The starting design was a helical minibinder of 82 residues, modelled against an anti-sigma factor antagonist from Actinomycetes.

Target: MQESWDGGPESDLGGGPGPADEQLVRIETARRAYSAGMALVVTVTGEIDLLTIDRLRAAVAAGFEDLRDGEILVIDLTPVTFMDSRGLQALVDATQAAQQQREPLRIVVDHTRPVVRPIQVTGLDNVLALFNTVEDAVHAPL

Starting design: PPSFKEVVENYKFKSYQDKLDFMLMNYYFSYWKEYGDKMPDYLKRRIKRKLRELKRENPELYRLIKDVFGDDFEKFVEFVER

Predicted starting complex, target first:
């Protein structure tokens, strides 16, 4: 069984964000099937900063609330082009909240992209559960 | 003035957010020192916005950054303001 992208239009949850926030970031959530099971994948495209951070925080919280039995939540930051310290803080906060519920947050970054550098230079690669691909994130043991 | 390493190890930041801001600004400063004019415009704009925010809303952290970056701080600010 191979991974396939079948999110289509419903992967855009279609909230009512402000116009400027929509132009800076897009957040899409979709269920995807993998050999290890089902994942709820929150994909973030664009920039994470002061103007957009509330949308990221809300999407992560909604993701955890929308999980079904046997599903895992994955935050895919591969299409993120910029992230500042507010984004880093939000990921730390979300990871800590998930750990309190015994469900560590799984985060995907592409190590070849510039967005990984803020994570590395702050030492957060030792704090966050980072993966190179969504498939790796889904298959990892917890 | 204290070094970057001394600050990261010993300084009592008011919040973890402030520590992250300090560390990222040092990364951007180091990037500028290595790449200069090759720094992408989108990154320059974000650094400029962040420095203005810090100067207005967190002047203690702004001063710490200025002290640590030393003589090159004003050149760095002029670069991102261009």
């Amino acid at each position: 069984m191979q991974e396939s992208w079948d999110g289509g239009p419903e992967s855009d949850l279609g909230g009512g964000p402000g116009p400027a926030d929509e132009q800076l970031v897009r957040i899409e959530t979709a269920r995807r099937a993998y050999s290890a099971g089902m994942a709820l994948v929150v994909t973030v495209t664009g920039e994470i900063d002061l103007l957009t951070i509330d949308r990221l925080r809300a999407a992560v919280a909604a993701g955890f609330e929308d999980l079904r039995d046997g599903e895992i939540l994955v935050i895919d930051l591969t299409p993120v082009t910029f992230m500042d310290s507010r984004g880093l803080q939000a990921l730390v906060d979300a990871t800590q909240a998930a750990q309190q519920q015994r469900e560590p947050l799984r985060i995907v970054v592409d190590h070849t992209r510039p967005v990984v550098r803020p994570i590395q230079v702050t030492g957060l690669d030792n704090v966050l559960a980072l993966f190179n691909t969504v498939e790796d994130a889904v298959h990892a043991p917890l | 003035p204290p070094s970057f390493k001394e600050v990261v190890e010993n300084y009592k930041f008011k919040s973890y957010q402030d520590k992250l801001d300090f560390m990222l600004m040092n990364y951007y400063f180091s990037y500028w020192k290595e790449y200069g004019d090759k720094m992408p415009d989108y990154l320059k704009r974000r650094i400029k916005r962040k420095l203005r925010e810090l100067k207005r809303e967190n002047p203690e952290l702004y001063r710490l950054i200025k002290d640590v970056f030393g003589d090159d701080f004003e050149k760095f600010v002029e670069f991102v303001e261009r």

The binder's second helix laid Leu20, Met23, Leu24 and Tyr27 across a largely nonpolar target patch around Leu88, Pro118, Val121 and Thr122. Nearby, binder Gln17 and Asp21 hydrogen-bonded to target Gln89 and Ser85, respectively. From the third helix, Arg46 formed a salt bridge with target Glu47, and Glu53 with target Arg86. All structures and effects on binding described here were computed, and none was measured.

## Trial 1: Positions 16, 20, 21 and 24

Y16W+L20A+D21V+L24G was predicted to be severely damaging. No reliable binding arrangement emerged. Binder Leu20 and Leu24 had both rested against target Leu88 and Thr122, so shrinking them probably hollowed out the interface. Valine also could not replace Asp21's hydrogen bond to target Ser85.

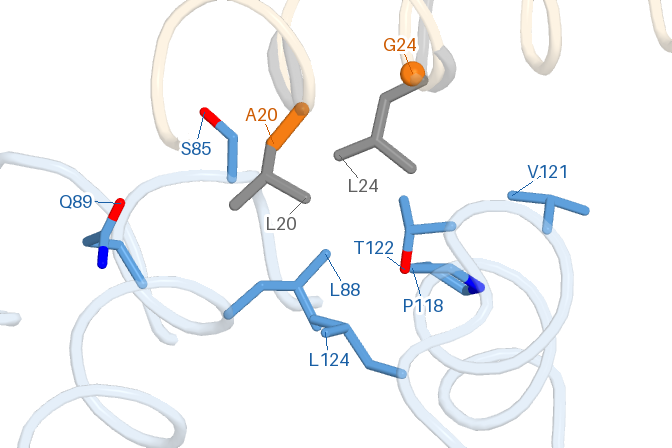
L24G and L20A overlaid on the earlier pose near target Leu88 and Thr122, with old side chains gray, new ones orange and target residues blue. Throughout, dashed lines are the polar contacts of just the one model drawn; only those that persist from model to model count as bonds in the text.

## Trial 2: Positions 27, 46, 49 and 50

Y27M+R46I+R49Y+K50M was also predicted to be highly damaging. The binder shifted, with Met27 keeping tyrosine's contacts to target Arg117 and Val121 and adding Pro118. Binder Ile46 still met target Phe82 but lost the salt bridge to Glu47. That loss may have outweighed any relief from removing binder Lys50's positive charge beside target Arg86.

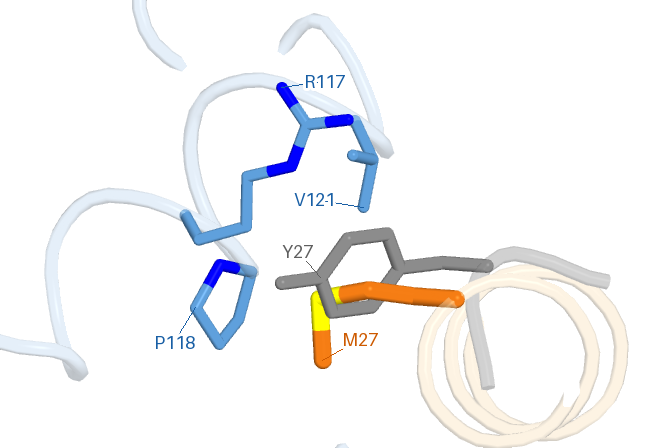
Y27M beside target Arg117, Pro118 and Val121.

## Trial 3: Positions 21 and 43

For D21P+L43I, the predicted effect was severely damaging. The complex could not be modelled with confidence. Binder Leu43 had only grazed target Phe82, making proline the likelier culprit: it removed the group that bonded to target Ser85, and it tends to disrupt helices.

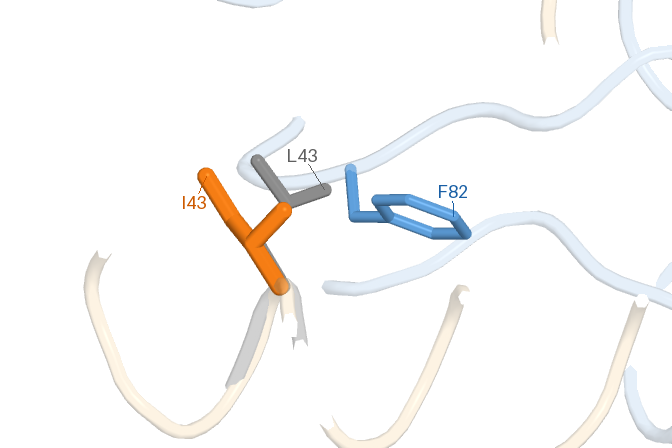
L43I superimposed on the earlier pose near target Phe82.

## Trial 4: Positions 16, 17, 24 and 50

Y16S+Q17E+L24F+K50R was predicted to be very damaging. Binder Ser16 gained a hydrogen bond to target Gln89, while Glu17 lost the one glutamine had made and leaned on target Arg86. Phe24 touched the same residues as leucine, but the binder moved. Its bulkier ring, or binder Arg50 pressing against the like-charged target Arg86, may have been responsible.

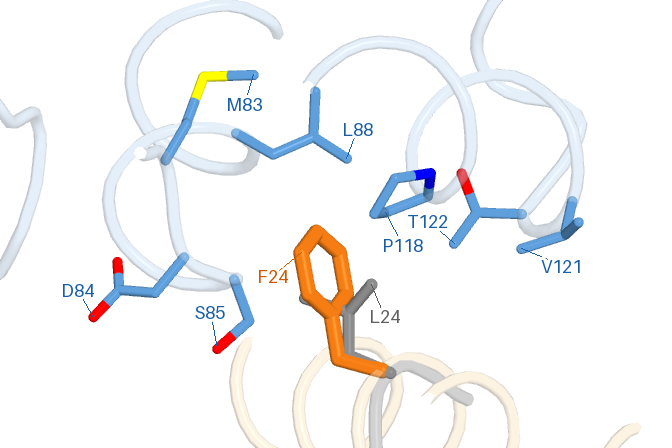
L24F among target Asp84, Ser85, Leu88, Pro118 and Thr122.

## Trial 5: Positions 17 and 46

Q17Y+R46W came out as strongly damaging in the prediction. The binder's placement became uncertain. Large aromatics replaced both Gln17, which had made a backbone hydrogen bond with target Gln89, and Arg46, the partner of target Glu47. These polar sites may have been poorly suited to such bulk.

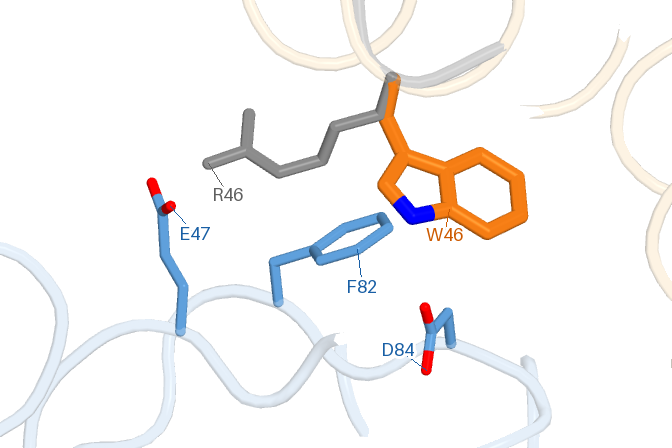
R46W overlaid on the earlier pose near target Glu47, Phe82 and Asp84.

## Trial 6: Positions 17, 23, 28 and 42

Q17W+M23H+Y28I+Y42M was predicted to be highly damaging. Binder Trp17 traded a hydrogen bond for broad contact with target Leu88, Val92 and their neighbours, and His23 reached beyond target Thr122 to Pro118 and Val121. However, the binder shifted, pulling Leu20 off target Gln89 and Thr122, and Leu24 off Ser85. The new contacts apparently did not compensate for the disturbed centre.

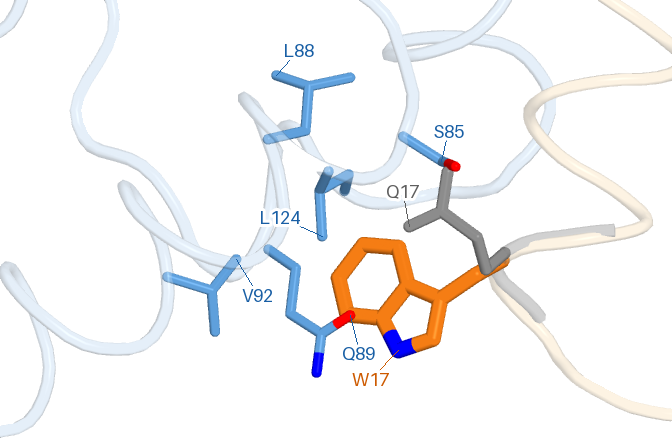
Q17W near target Leu88, Gln89 and Val92, with the old binder superimposed on the new pose.

## Trial 7: Positions 16 and 21

The prediction for Y16I+D21N was again severely damaging. Binder Ile16 only brushed target Gln89, and Asn21 preserved the hydrogen bond to Ser85. Yet the binder moved and its Leu20 left target Leu88. That lost nonpolar contact, or aspartate's missing charge, might have mattered, though the contacts hardly explained so large a drop.

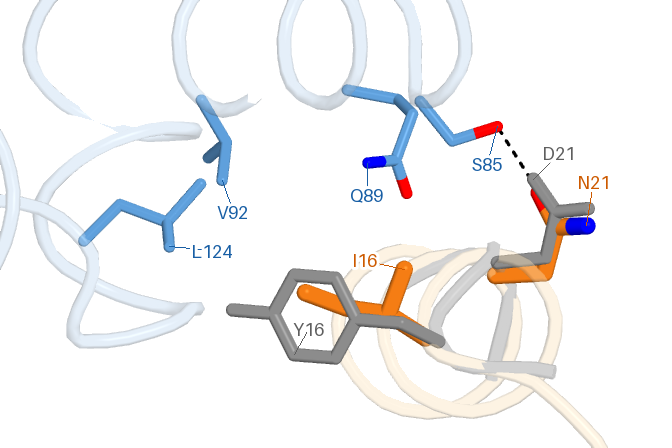
Y16I and D21N near target Ser85, Gln89, Val92 and Leu124.

## Trial 8: Positions 16, 27, 42 and 43

Y16F+Y27I+Y42F+L43K was predicted to be very damaging. No dependable complex was obtained. Of the binder residues replaced, only Tyr27 had made substantial contact, lying against target Arg117 and Val121. A shorter, branched isoleucine may have been unable to cover that surface.

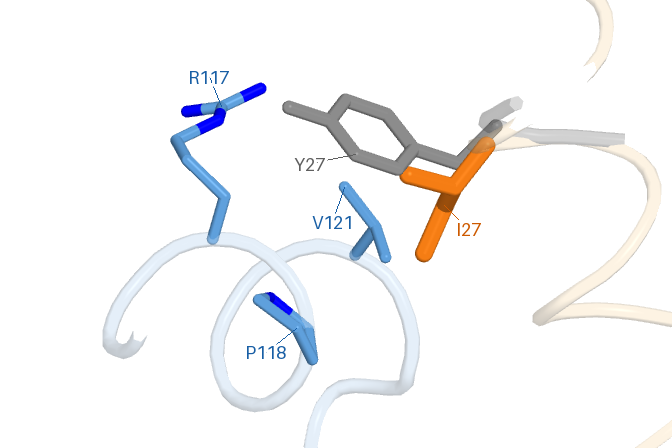
Y27I overlaid on the earlier pose beside target Arg117, Pro118 and Val121.

## Trial 9: Positions 16, 17, 20 and 42

Y16N+Q17E+L20Y+Y42H was predicted to be advantageous, and it became the current lead. Binder Tyr20 retained leucine's contacts with target Leu88, Gln89 and Thr122 and extended to Ser85 and Leu124. Binder Glu17 gave up a hydrogen bond but lay against target Gln89 and the oppositely charged Arg86, while Asn16 and His42 stayed peripheral. Binder Met23 and Leu24 both gained target Val121, though Leu24 left Asp84, Ser85 and Leu88.

Tyrosine plausibly suited this mixed surface, with a ring for its nonpolar parts and a hydroxyl compatible with its polar rim. No substitution was isolated, however, and Q17E had also appeared in the damaging trial 4.

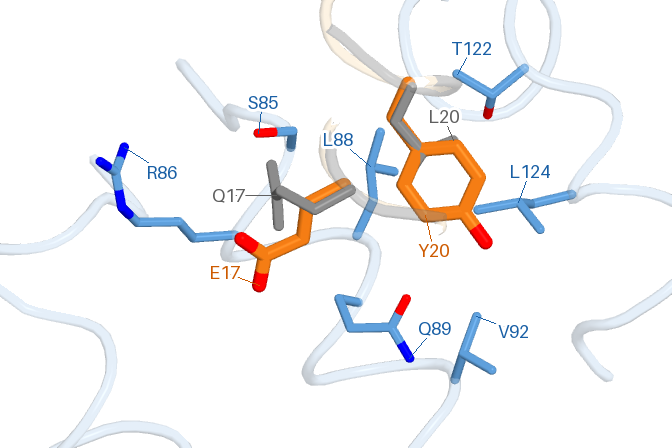
L20Y and Q17E near target Arg86, Leu88, Gln89 and Leu124, with the old binder superimposed on the new pose.

## Trial 10: Positions 16, 27, 28 and 53

Against the new lead, N16E+Y27T+Y28R+E53K was predicted to be severely damaging. The binder found no convincing placement. Its Thr27 offered target Arg117 and Val121 much less surface than tyrosine, and its Lys53 put a positive charge where glutamate had paired with target Arg86. Either could have undermined the interface.

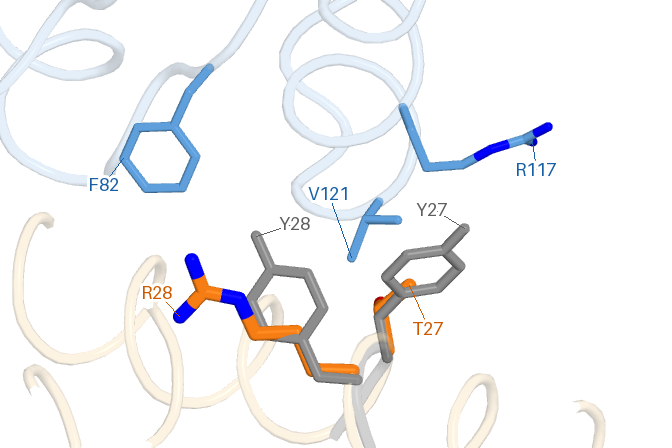
Y27T and Y28R overlaid on the earlier pose near target Phe82, Arg117 and Val121.

## Trial 11: Positions 16, 24, 30 and 42

N16S+L24F+S30V+H42Y was strongly damaging, according to the prediction. The docking was unreliable. Binder Leu24 had nestled against target Pro118, Val121 and Thr122, whereas the other replaced residues made little or no contact. Together with trial 4, this suggested that phenylalanine fitted poorly here, although both variants also carried Ser16.

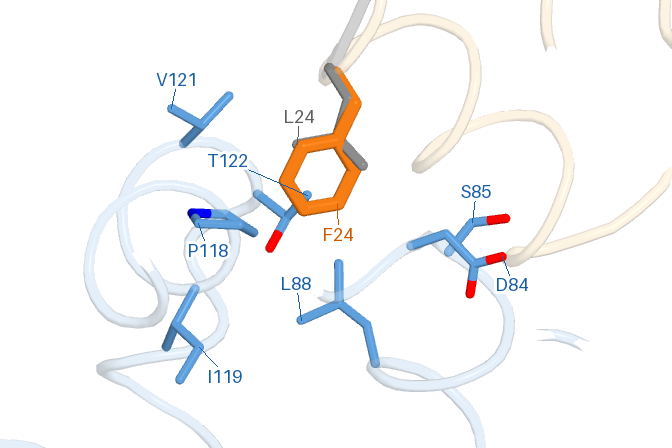
L24F superimposed on the earlier pose near target Pro118, Val121 and Thr122.

## Trial 12: Positions 46 and 49

R46H+R49E was predicted to be advantageous, and both substitutions joined the current lead. Binder Arg46 had by then been forming salt bridges with target Glu47 and Asp49. His46 instead hydrogen-bonded to Glu47 and lay against both it and Phe82. A compact, polar ring seemed well suited to an acid beside an aromatic. Binder position 49 had no lasting target contact before or after, but its charge reversal may still have contributed.

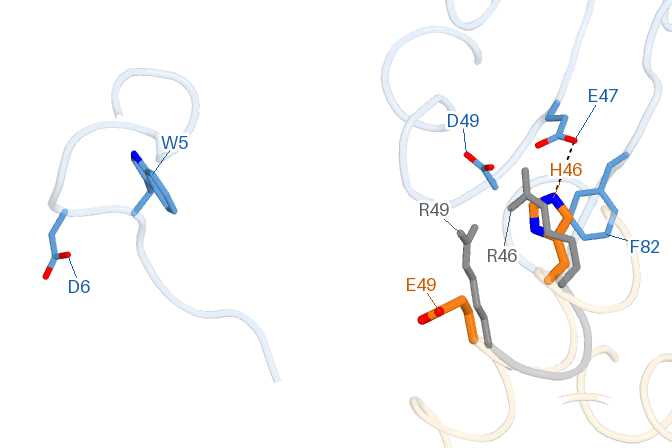
R46H and R49E with target Glu47, Asp49 and Phe82.

## Trial 13: Positions 35 and 69

Y35L+F69L was predicted to be tolerated, with essentially no change, and was not carried forward. Neither binder position consistently touched the target as an aromatic or as leucine, which probably explained the neutral result.

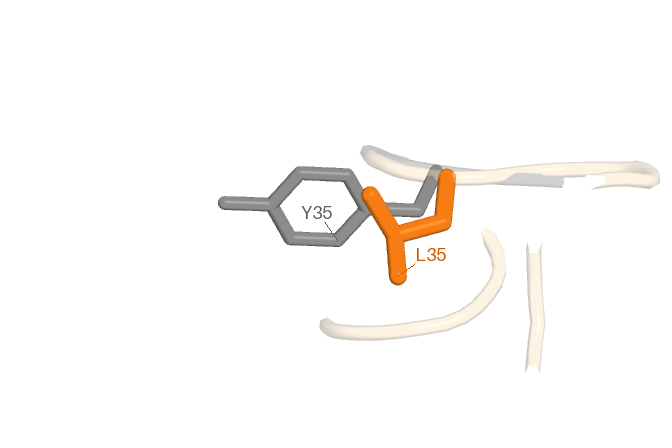
Y35L, with no target residue close enough to be drawn.

## Trial 14: Positions 20, 45, 46 and 77

Y20S+R45K+H46R+V77I was predicted to be highly damaging. No trustworthy arrangement remained. Serine was probably too small to replace binder Tyr20 across target Leu88, Thr122 and Leu124. The variant also altered both binder partners of target Glu47: His46, and Arg45, which formed a salt bridge with it in the current lead.

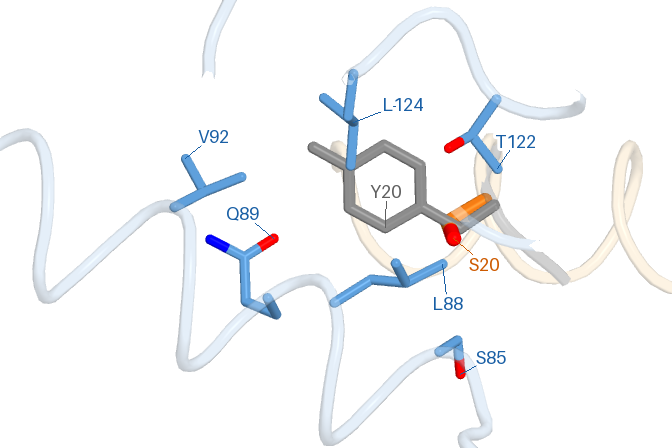
Y20S overlaid on the earlier pose near target Leu88, Gln89, Thr122 and Leu124.

## Trial 15: Positions 17, 20, 46 and 53

For E17S+Y20G+H46K+E53D, the predicted outcome was severely damaging. The binder could not be placed reliably. Glycine stripped away its Tyr20 ring and likely weakened the helix. Target Arg86 also stood to lose binder Glu17 and faced a shorter acid at position 53, while Lys46 lacked the ring that had met target Glu47 and Phe82.

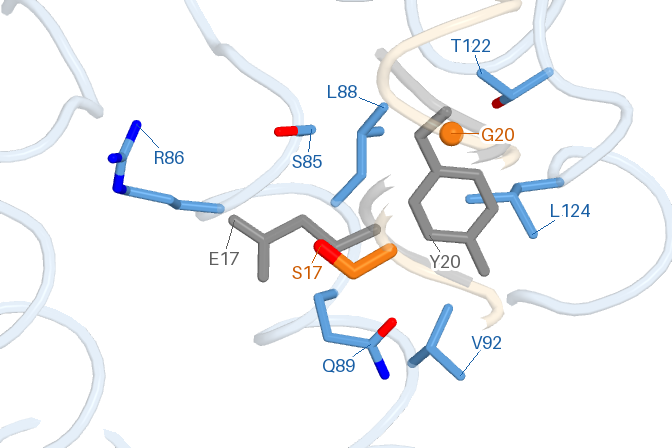
Y20G and E17S superimposed on the earlier pose near target Ser85, Arg86, Leu88 and Thr122.

## Trial 16: Positions 47 and 48

I47V+K48R was predicted to be tolerated, scoring about level with the current lead, which was kept. Both binder substitutions were conservative, and neither position engaged the target consistently before or after.

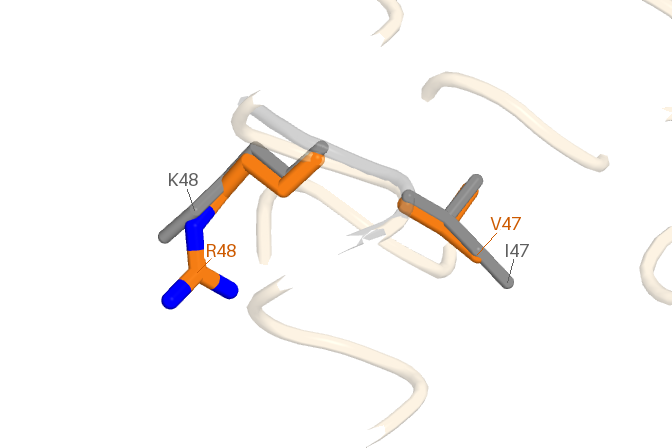
I47V and K48R, with no target residue near enough to be shown.

## The resulting design

The best design was the one from trial 12, carrying Y16N+Q17E+L20Y+Y42H+R46H+R49E. Its interface was modelled with confidence and was predicted to improve on the start.

Final design: PPSFKEVVENYKFKSNEDKYDFMLMNYYFSYWKEYGDKMPDHLKRHIKEKLRELKRENPELYRLIKDVFGDDFEKFVEFVER

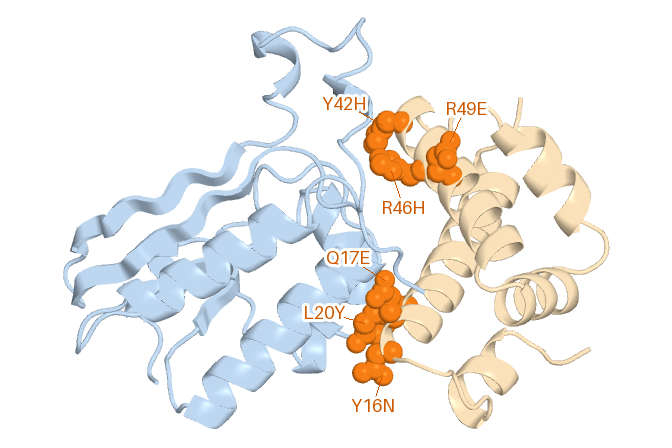
The whole final complex, with the target pale blue, the binder pale orange and side chains that differ from the start as orange spheres.

## What this target wants

The predictions favored a well-filled face on the binder's second helix: a large residue such as Tyr20 across target Leu88, Thr122 and Leu124, medium-sized nonpolar Met23 and Leu24 against Val121 and Thr122, and aromatic Tyr27 beside Arg117 and Val121.

Around that centre, they favored complementary polar groups. Binder Asp21 hydrogen-bonded to target Ser85, and the acids Glu17 and Glu53 flanked target Arg86. Binder Arg45 and His46 engaged target Glu47, with the histidine also meeting Phe82.

The predictions disfavored variants with small residues at binder position 20, glycine or phenylalanine at 24, large aromatics at 17, or replacements for Asp21, Tyr27 or Glu53. Every trial combined substitutions, so these preferences remained inferences, and merely adding contacts was no guarantee of a predicted gain.